The target was the transcription elongation factor GreA/GreB C-terminal domain-containing protein from Candidatus Buchananbacteria.

Target sequence: MPKEITIGSKIIIEINGQIKNLQIVGSADVDVNHGKISYLSPIGESLLGRKVGEIVEVKLANGKVIKTRIVKIY

Starting antibody Fv, numbered sequentially along each chain: VH: EVQLVESGGGLVQPGRSLTLSCGASGFSVSDSSMHWVRQAPGKGLEWVSGILPNGTIMGYADSVKGRFIISRDNAKNSLYLHMRSLTAEDTALYYCAKAKSGRGGSIMSLAYWGQGTLVTVSS VL: QSVLTQPPSVSAAPGQKVAISCSGSTSNIGLNYVSWYQQFPGTAPKLLLYDNDERPSGIPDRFSGSKSGTSATLGITGLQTGDEAVYFCSTVDISREVGLFGGGTKLTVL

Folding the sequences together gives this model.
Amino acid sequence: MPKEITIGSKIIIEINGQIKNLQIVGSADVDVNHGKISYLSPIGESLLGRKVGEIVEVKLANGKVIKTRIVKIY
Amino acid sequence: EVQLVESGGGLVQPGRSLTLSCGASGFSVSDSSMHWVRQAPGKGLEWVSGILPNGTIMGYADSVKGRFIISRDNAKNSLYLHMRSLTAEDTALYYCAKAKSGRGGSIMSLAYWGQGTLVTVSS
Amino acid sequence: QSVLTQPPSVSAAPGQKVAISCSGSTSNIGLNYVSWYQQFPGTAPKLLLYDNDERPSGIPDRFSGSKSGTSATLGITGLQTGDEAVYFCSTVDISREVGLFGGGTKLTVL
């Protein structure tokens, strides 16, 4: 059964060849310095429901578009 | 081809319960976030609640917390709003809305709306 | 009273332009996308702009959006009498975990 990203998921994504570790959390548990991002943020909402191997384009709040690839879902 | 049809509104006494339904066609209700938005006569729009594609409930407006419950039935392709302890302040036209399809973007990009179902809470 | 603050009304002559502001906070407009809706009397709202400045198919380019800090702006140029409607801004408040609408701005084209 392929895993999908949900609230609580710890994930690895790739942006511009760089690996980032994130955890999707509820708003009470946000800690940007430790990679805990809200499921309601632009990045978090774009990643919900995604699976390993998917490429997701995220428009950041400042208008910049980043391309992410889902590498791993714990 | 996307269509949303709300039903279940009507005249109801204060303190009573009512369930609104939104039948969806042309898409699966789990394809994007789905929302209830209400508008009291002559007033602006008030977001009531939303449910994300994976079934996570986004929250509730303060005015309805503890009294209203959003739910979704994927097999019936329907969205529901279960309303309890109704008061006159709940009188409004209740819209069902669907966020636009596709990846990225805001949960609140509500591209499709039904016609609304009127709830009147009066003695 | 609304968390997102809009002027209650604006007006201008046909052919002119207007800007409609929407002021919020870091937890909503600052950190998330803004959408705009147009509503004519007796009809459901229509999505006018999403993701701050993107137009759905069928929306002419005289409608534009921008965002700076915790404020967003809807711009309308080449005003037509058919643009007379109420305009709502909308976003998600991340800290409150709710959707928000502004109080609405009635546009009159005189």
């Amino acid at each position: 059964m392929p895993k999908e990203i949900t609230i609580g998921s710890k994930i690895i994504i790739e942006i511009n060849g760089q690996i980032k570790n994130l955890q999707i959390v509820g708003s009470a548990d946000v800690d940007v310095n430790h990679g805990k991002i809200s499921y309601l943020s632009p990045i978090g909402e774009s990643l919900l429901g995604r699976k390993v191997g998917e490429i997701v384009e995220v428009k950041l709040a400042n208008g910049k578009v980043i391309k992410t690839r889902i590498v791993k879902i714990y | 081809e996307v269509q949303l049809v709300e039903s279940g509104g009507g005249l109801v006494q204060p303190g009573r319960s009512l369930t609104l339904s939104c039948g969806a066609s042309g898409f699966s209700v789990s394809d994007s976030s789905m929302h209830w938005v209400r508008q009291a006569p002559g007033k602006g729009l008030e977001w009531v609640s939303g449910i994300l594609p994976n079934g996570t409930i986004m929250g509730y407006a303060d005015s309805v917390k503890g009294r209203f419950i959003i739910s979704r039935d994927n097999a019936k392709n329907s969205l529901y709003l279960h309303m309890r302890s109704l008061t006159a302040e709940d009188t409004a036209l209740y819209y069902c809305a669907k966020a636009k399809s596709g990846r990225g973007g805001s949960i609140m990009s509500l591209a499709y709306w039904g016609q609304g179902t009127l709830v009147t809470v009066s003695s | 009273q609304s968390v997102l603050t809009q002027p209650p009304s604006v007006s201008a002559a046909p052919g002119q332009k207007v800007a409609i502001s929407c002021s919020g906070s870091t937890s909503n407009i600052g950190l998330n996308y803004v959408s705009w809706y147009q509503q004519f009397p007796g009809t459901a709202p229509k999505l006018l702009l999403y993701d701050n400045d993107e137009r759905p198919s069928g929306i002419p380019d005289r409608f534009s959006g921008s965002k700076s800090g915790t404020s967003a702006t809807l711009g309308i140029t080449g005003l037509q009498t058919g643009d007379e409607a109420v305009y709502f801004c909308s976003t998600v408040d991340i800290s409150r975990e709710v959707g928000l609408f502004g109080g609405g701005t009635k546009l009159t084209v005189l």

All structures and binding outcomes here were computed, and none was measured.

The first design carried light-chain Glu97Phe in CDR-L3. The glutamate had hydrogen-bonded to target Ser27 and rested against target Tyr39 and Leu40. In the prediction, the swap made the binder less sticky toward the target than the starting design, which remained the running best. The phenylalanine could not be placed reliably, but its side chain cannot form those hydrogen bonds, which may explain the loss.

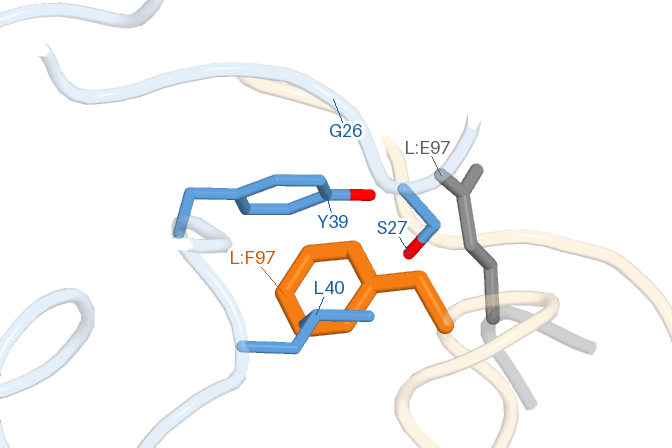
Light-chain Glu97Phe is shown near target Ser27, Tyr39 and Leu40, overlaid on the earlier pose, with the old side chain gray, the new one orange and target residues blue. Each close-up shows one of several predicted models, with close polar atoms joined by dashes; the text goes by what most predictions agree on, which may be fewer bonds.

Light-chain Tyr33Met replaced a CDR-L1 tyrosine that touched target Pro42, Lys59 and Leu60 and hydrogen-bonded to the Lys59 backbone. The variant was expected to bind more tightly than the running best and was kept. Methionine lay against target Lys59, Leu60 and Ala61, and heavy-chain Arg103 gained a salt bridge to target Glu57. A nonpolar side chain without the hydroxyl may have suited this patch better.

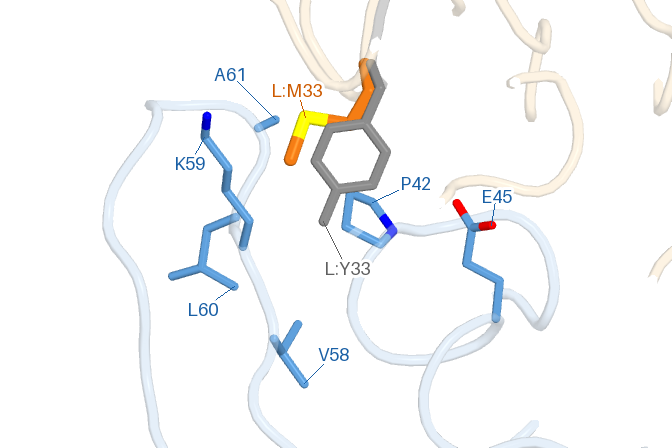
Light-chain Tyr33Met is shown with target Pro42, Lys59, Leu60 and Ala61.

The next design paired heavy-chain Ser33Arg in CDR-H1 with light-chain Ser95Ala in CDR-L3. The former serine had no consistent target contact, and the latter grazed target Ser27. In silico, affinity improved over the running best, and both swaps were carried forward. The arginine formed a salt bridge with target Glu45 and the alanine still grazed Ser27, while heavy-chain Arg103 shifted from target Glu57 to Arg50. The new charge pair was a plausible cause, though neither swap was tested alone.

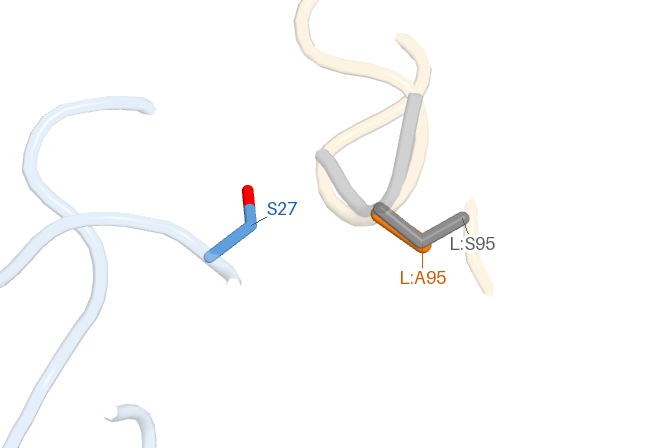
Light-chain Ser95Ala is shown beside target Ser27.

Heavy-chain Asn54Leu in CDR-H2 came with the reversion light-chain Ala95Ser. The asparagine had skimmed target Glu4, Ile5, Leu48 and Gly49, and the alanine target Ser27. Carrying both, the binder formed a weaker predicted interaction than the running best, and they were dropped. Leucine only brushed target Glu4, Ile5 and Thr6, serine stayed near Ser27, and heavy-chain Thr56 lost contact with target Tyr39. Either swap could have been responsible.

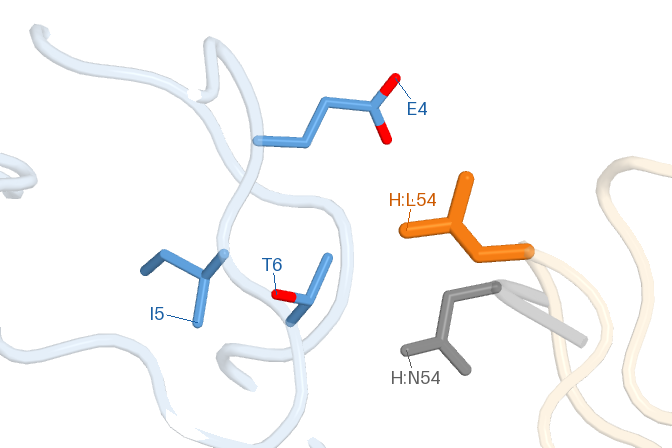
Heavy-chain Asn54Leu is shown near target Glu4, Ile5 and Thr6, with the old binder overlaid on the new pose.

Heavy-chain Leu52Tyr in CDR-H2 was combined with light-chain Ile94His in CDR-L3. The leucine had contacted target Tyr39 and Glu45, and the isoleucine target Leu40 and Ser41. Per the model, the pair probably lowered affinity greatly, and it was discarded. Neither new side chain had a dependable placement, so contacts could not explain the result.

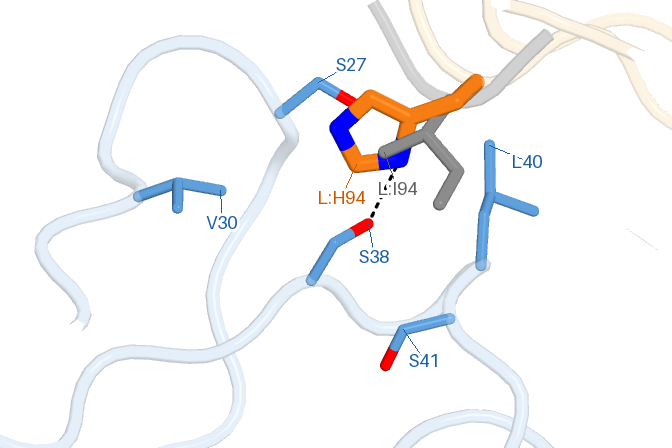
Light-chain Ile94His is shown with target Ser27, Ser38, Leu40 and Ser41.

Heavy-chain Arg103Tyr changed a CDR-H3 arginine that hydrogen-bonded to the target Leu48 backbone and lay against the like-charged target Arg50. As modelled, the swap left the binder no more or less sticky, and it was not adopted. Tyrosine settled against target Glu57, Lys59 and Val65. New packing and relief from repulsion may have offset the lost hydrogen bond.

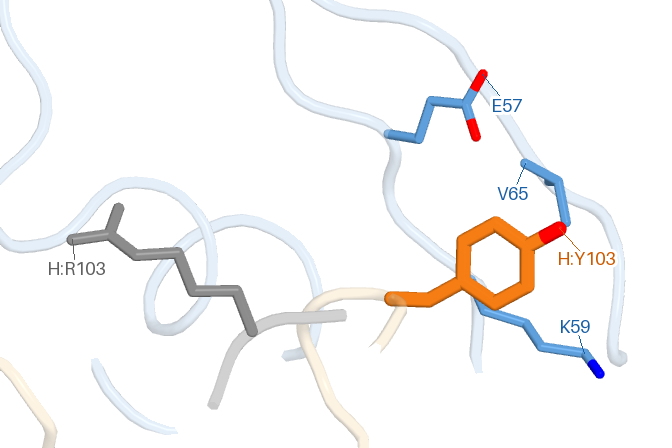
Heavy-chain Arg103Tyr is shown with target Glu57, Lys59 and Val65, with the old binder overlaid on the new pose.

Light-chain Asn32Trp replaced a CDR-L1 asparagine that hydrogen-bonded to the target Leu40 backbone. This variant was expected to bind more weakly than the running best and was set aside. Tryptophan leaned on target Pro42 without that bond, and light-chain Val92 lost contact with target Leu40. The bulky ring probably made a poor substitute for a small amide that could pair with the backbone.

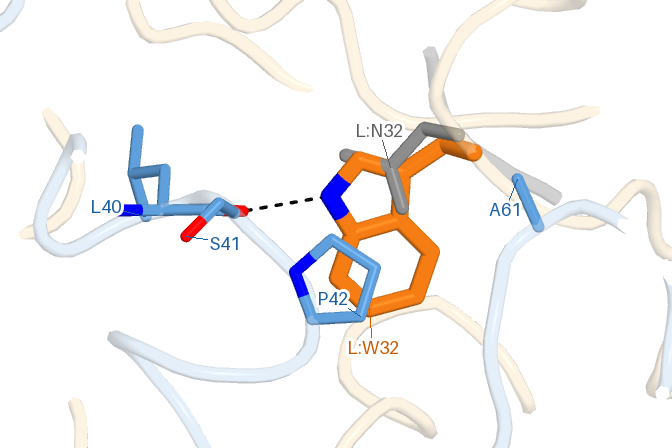
Light-chain Asn32Trp is shown with target Leu40, Ser41 and Pro42.

Heavy-chain Leu52Tyr was then tried alone, again replacing the leucine against target Tyr39 and Glu45. In silico, affinity declined sharply relative to the running best, which was retained. Tyrosine nevertheless hydrogen-bonded to the target Tyr39 backbone and touched target Tyr39, Leu40, Glu45 and Leu48. Elsewhere, a salt bridge to target Lys59 passed from light-chain Asp51 to Asp53. These contacts did not explain the loss, although the ring may have been too large for the site.

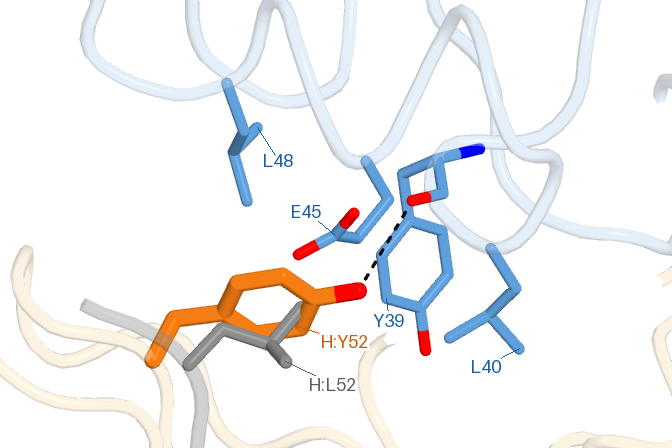
Heavy-chain Leu52Tyr is shown among target Tyr39, Leu40, Glu45 and Leu48.

Light-chain Ile94Pro altered the isoleucine lying against target Leu40 and Ser41. With this swap, the binder formed a far weaker computed interaction than the running best, and isoleucine was retained. Proline kept only the Leu40 contact, and light-chain Asn52 lost its hydrogen bond to the target Ala61 backbone. Proline may have both reduced packing and constrained the loop unfavorably.

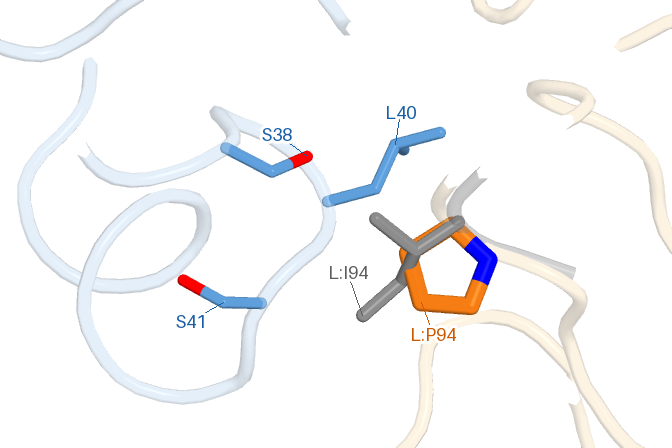
Light-chain Ile94Pro is shown with target Ser38, Leu40 and Ser41.

Heavy-chain Met58Glu changed a CDR-H2 methionine that packed against target Leu40 and hydrogen-bonded through its backbone to target Tyr39. According to the model, the swap probably lowered affinity by a wide margin, and it was dropped. Glutamate made only glancing contact with both residues. A carboxylate, which is costly to remove from water, was likely a poor partner for this hydrophobic surface.

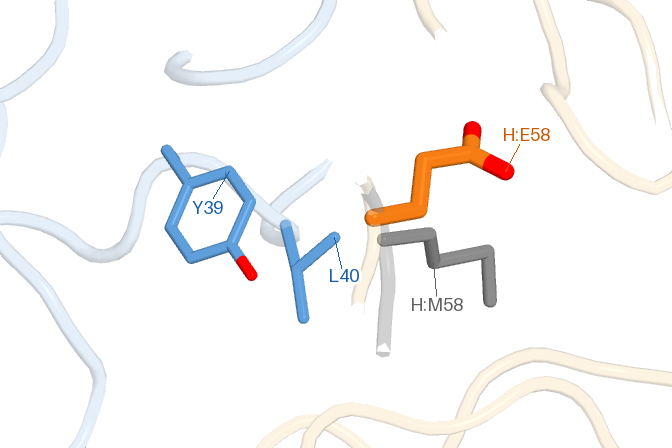
Heavy-chain Met58Glu is shown beside target Tyr39 and Leu40.

Another design joined heavy-chain Asn54Ser and Arg103Trp. The asparagine had lightly touched target Glu4, Ile5, Leu48 and Gly49, while the arginine engaged target Leu48 and Arg50. In the prediction, the pair rendered the binder less sticky, and neither swap was kept. Serine had no lasting contact, whereas tryptophan hydrogen-bonded to target Glu57 and lay against it and Val65. Both designs that replaced heavy-chain Asn54 fared worse, hinting at a role for it, but neither isolated it.

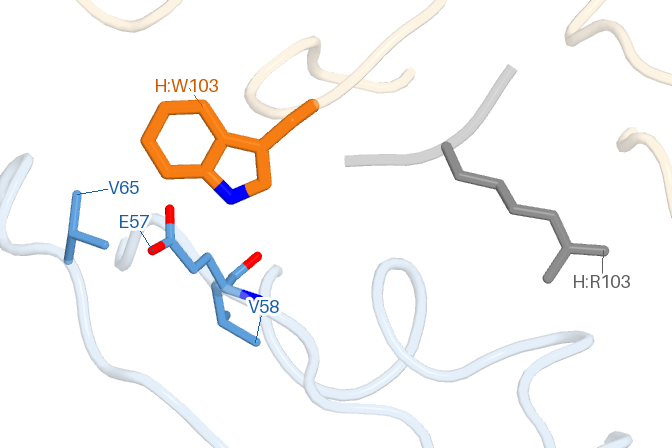
Heavy-chain Arg103Trp is shown with target Glu57, Val58 and Val65, with the old binder overlaid on the new pose.

Heavy-chain Pro53Arg replaced a CDR-H2 proline that just reached target Glu45. The variant was expected to bind more tightly than the running best and took its place. Arginine hydrogen-bonded to the target Leu48 backbone despite the nearby positive charge of target Arg50. Heavy-chain Arg103 moved from target Arg50 to Glu57, and heavy-chain Gly104 gained a backbone-to-backbone hydrogen bond with that glutamate. The benefit may have come from both the direct bond and the CDR-H3 rearrangement.

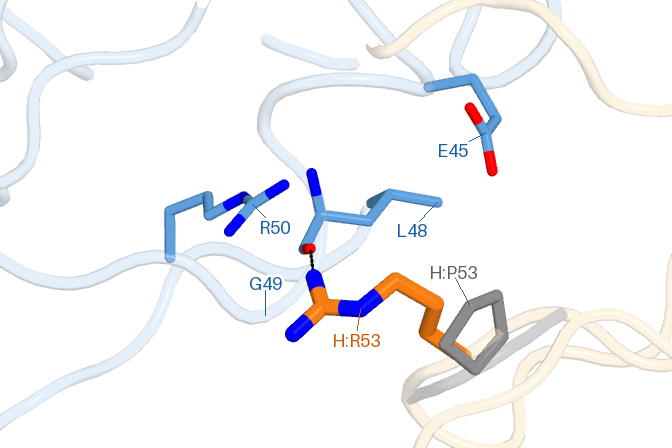
Heavy-chain Pro53Arg is shown with target Glu45, Leu48, Gly49 and Arg50.

Light-chain Gly30Glu and Met33Phe were made together in CDR-L1, where glycine grazed target Ala61 and methionine now contacted target Lys59. In silico, affinity was on par with the running best, which stood. Glutamate remained peripheral, while phenylalanine covered target Pro42, Lys59, Leu60 and Ala61. Heavy-chain Gly104 lost its bond to target Glu57, perhaps cancelling any benefit from the broader packing.

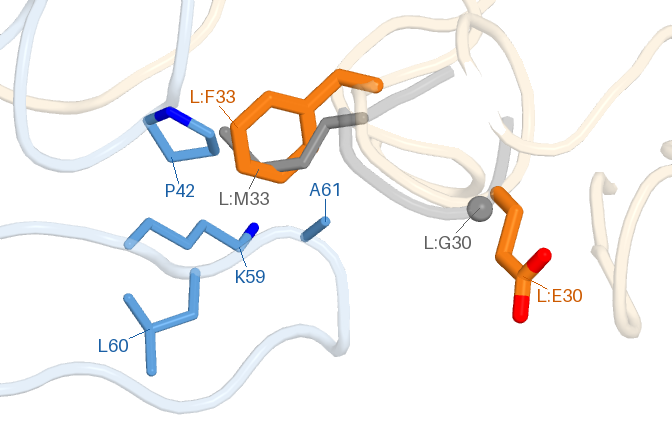
Light-chain Gly30Glu and Met33Phe are shown with target Pro42, Lys59, Leu60 and Ala61.

Heavy-chain Gly105Thr changed a CDR-H3 glycine whose backbone hydrogen-bonded to target Glu45. Carrying threonine, the binder formed a predicted interaction that matched that of the running best, and glycine was kept. Threonine made no stable target contact, suggesting that the backbone bond was dispensable.

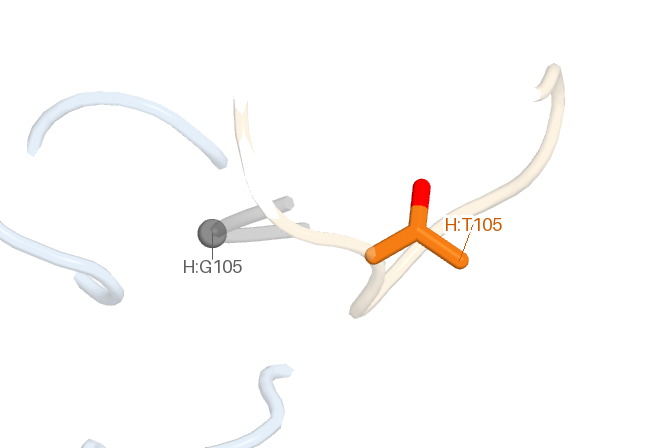
Heavy-chain Gly105Thr is shown with the old binder overlaid on the new pose and no target residue near enough to draw.

Light-chain Leu31Ala shortened a CDR-L1 leucine that skimmed target Pro42 and Ala61. Per the model, the swap probably did not alter affinity, and it was not carried forward. Alanine made the same faint contacts, so the longer side chain had apparently contributed little.

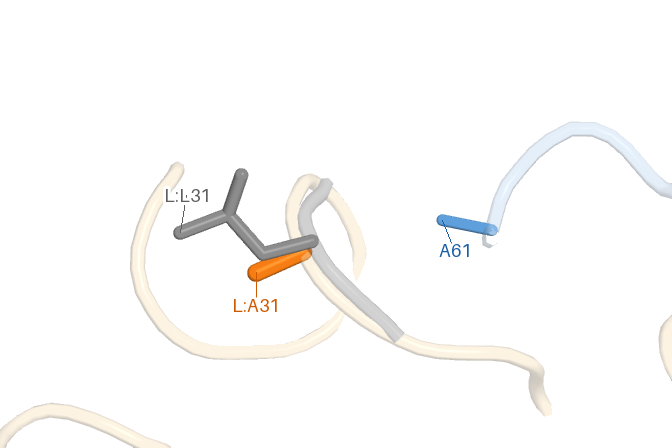
Light-chain Leu31Ala is shown near target Ala61.

Heavy-chain Arg103Ser was paired with light-chain Ile94Val. The arginine now formed a salt bridge with target Glu57, touched target Val65 and sat near target Lys59. The isoleucine contacted target Leu40 and Ser41, with a backbone hydrogen bond to target Ser27. As computed, the swaps made the binder neither more nor less sticky, and the running best was unchanged. Serine scarcely reached Glu57, and valine kept the Ser27 bond and Leu40 contact but lost Ser41. The salt bridge therefore seemed expendable, and a smaller branched side chain adequate against Leu40.

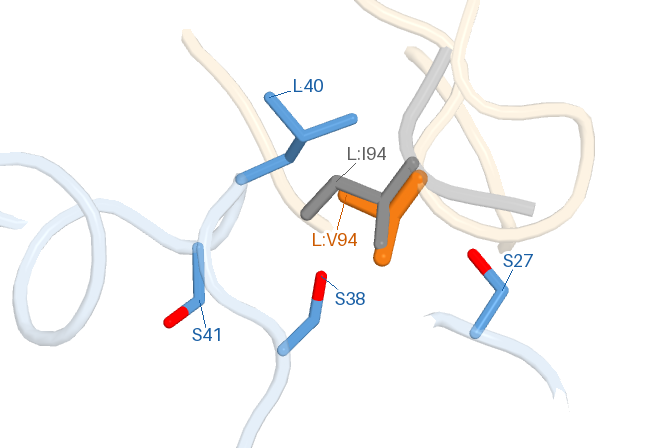
Light-chain Ile94Val is shown with target Ser27, Ser38, Leu40 and Ser41.

The overall best design carried light-chain Tyr33Met and Ser95Ala with heavy-chain Ser33Arg and Pro53Arg. It was predicted to bind far better than the starting design, with moderate confidence in the modelled interface.

Final sequence: VH: EVQLVESGGGLVQPGRSLTLSCGASGFSVSDSRMHWVRQAPGKGLEWVSGILRNGTIMGYADSVKGRFIISRDNAKNSLYLHMRSLTAEDTALYYCAKAKSGRGGSIMSLAYWGQGTLVTVSS VL: QSVLTQPPSVSAAPGQKVAISCSGSTSNIGLNMVSWYQQFPGTAPKLLLYDNDERPSGIPDRFSGSKSGTSATLGITGLQTGDEAVYFCSTVDIAREVGLFGGGTKLTVL

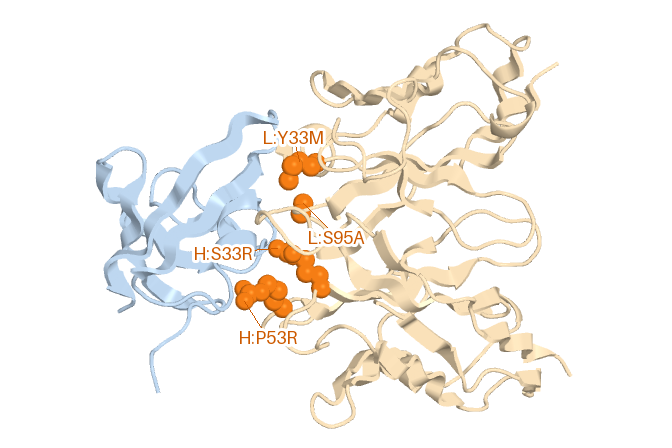
The final complex is shown with the target pale blue, the binder pale orange and side chains that differ from the start as orange spheres.

Overall, the predictions favored aliphatic side chains around target Tyr39 and Leu40: leucine at heavy-chain 52, methionine at heavy-chain 58, and isoleucine or perhaps valine at light-chain 94. Beside this patch they favored polar partners, with light-chain Asn32 bonding to the target Leu40 backbone and light-chain Glu97 to target Ser27. They also favored methionine over tyrosine at light-chain 33, against target Lys59, and arginine at heavy-chain 53, reaching the target Leu48 backbone. Arginine at heavy-chain 33, opposite target Glu45, was favored in combination with light-chain Ala95.

Heavy-chain 103 and 105 and light-chain 30 and 31 accepted some changes without predicted gain. The predictions argued most strongly against tyrosine at heavy-chain 52, a negative charge at heavy-chain 58 and proline at light-chain 94. They also disfavored large aromatic rings in place of the hydrogen-bonding residues at light-chain 32 and 97.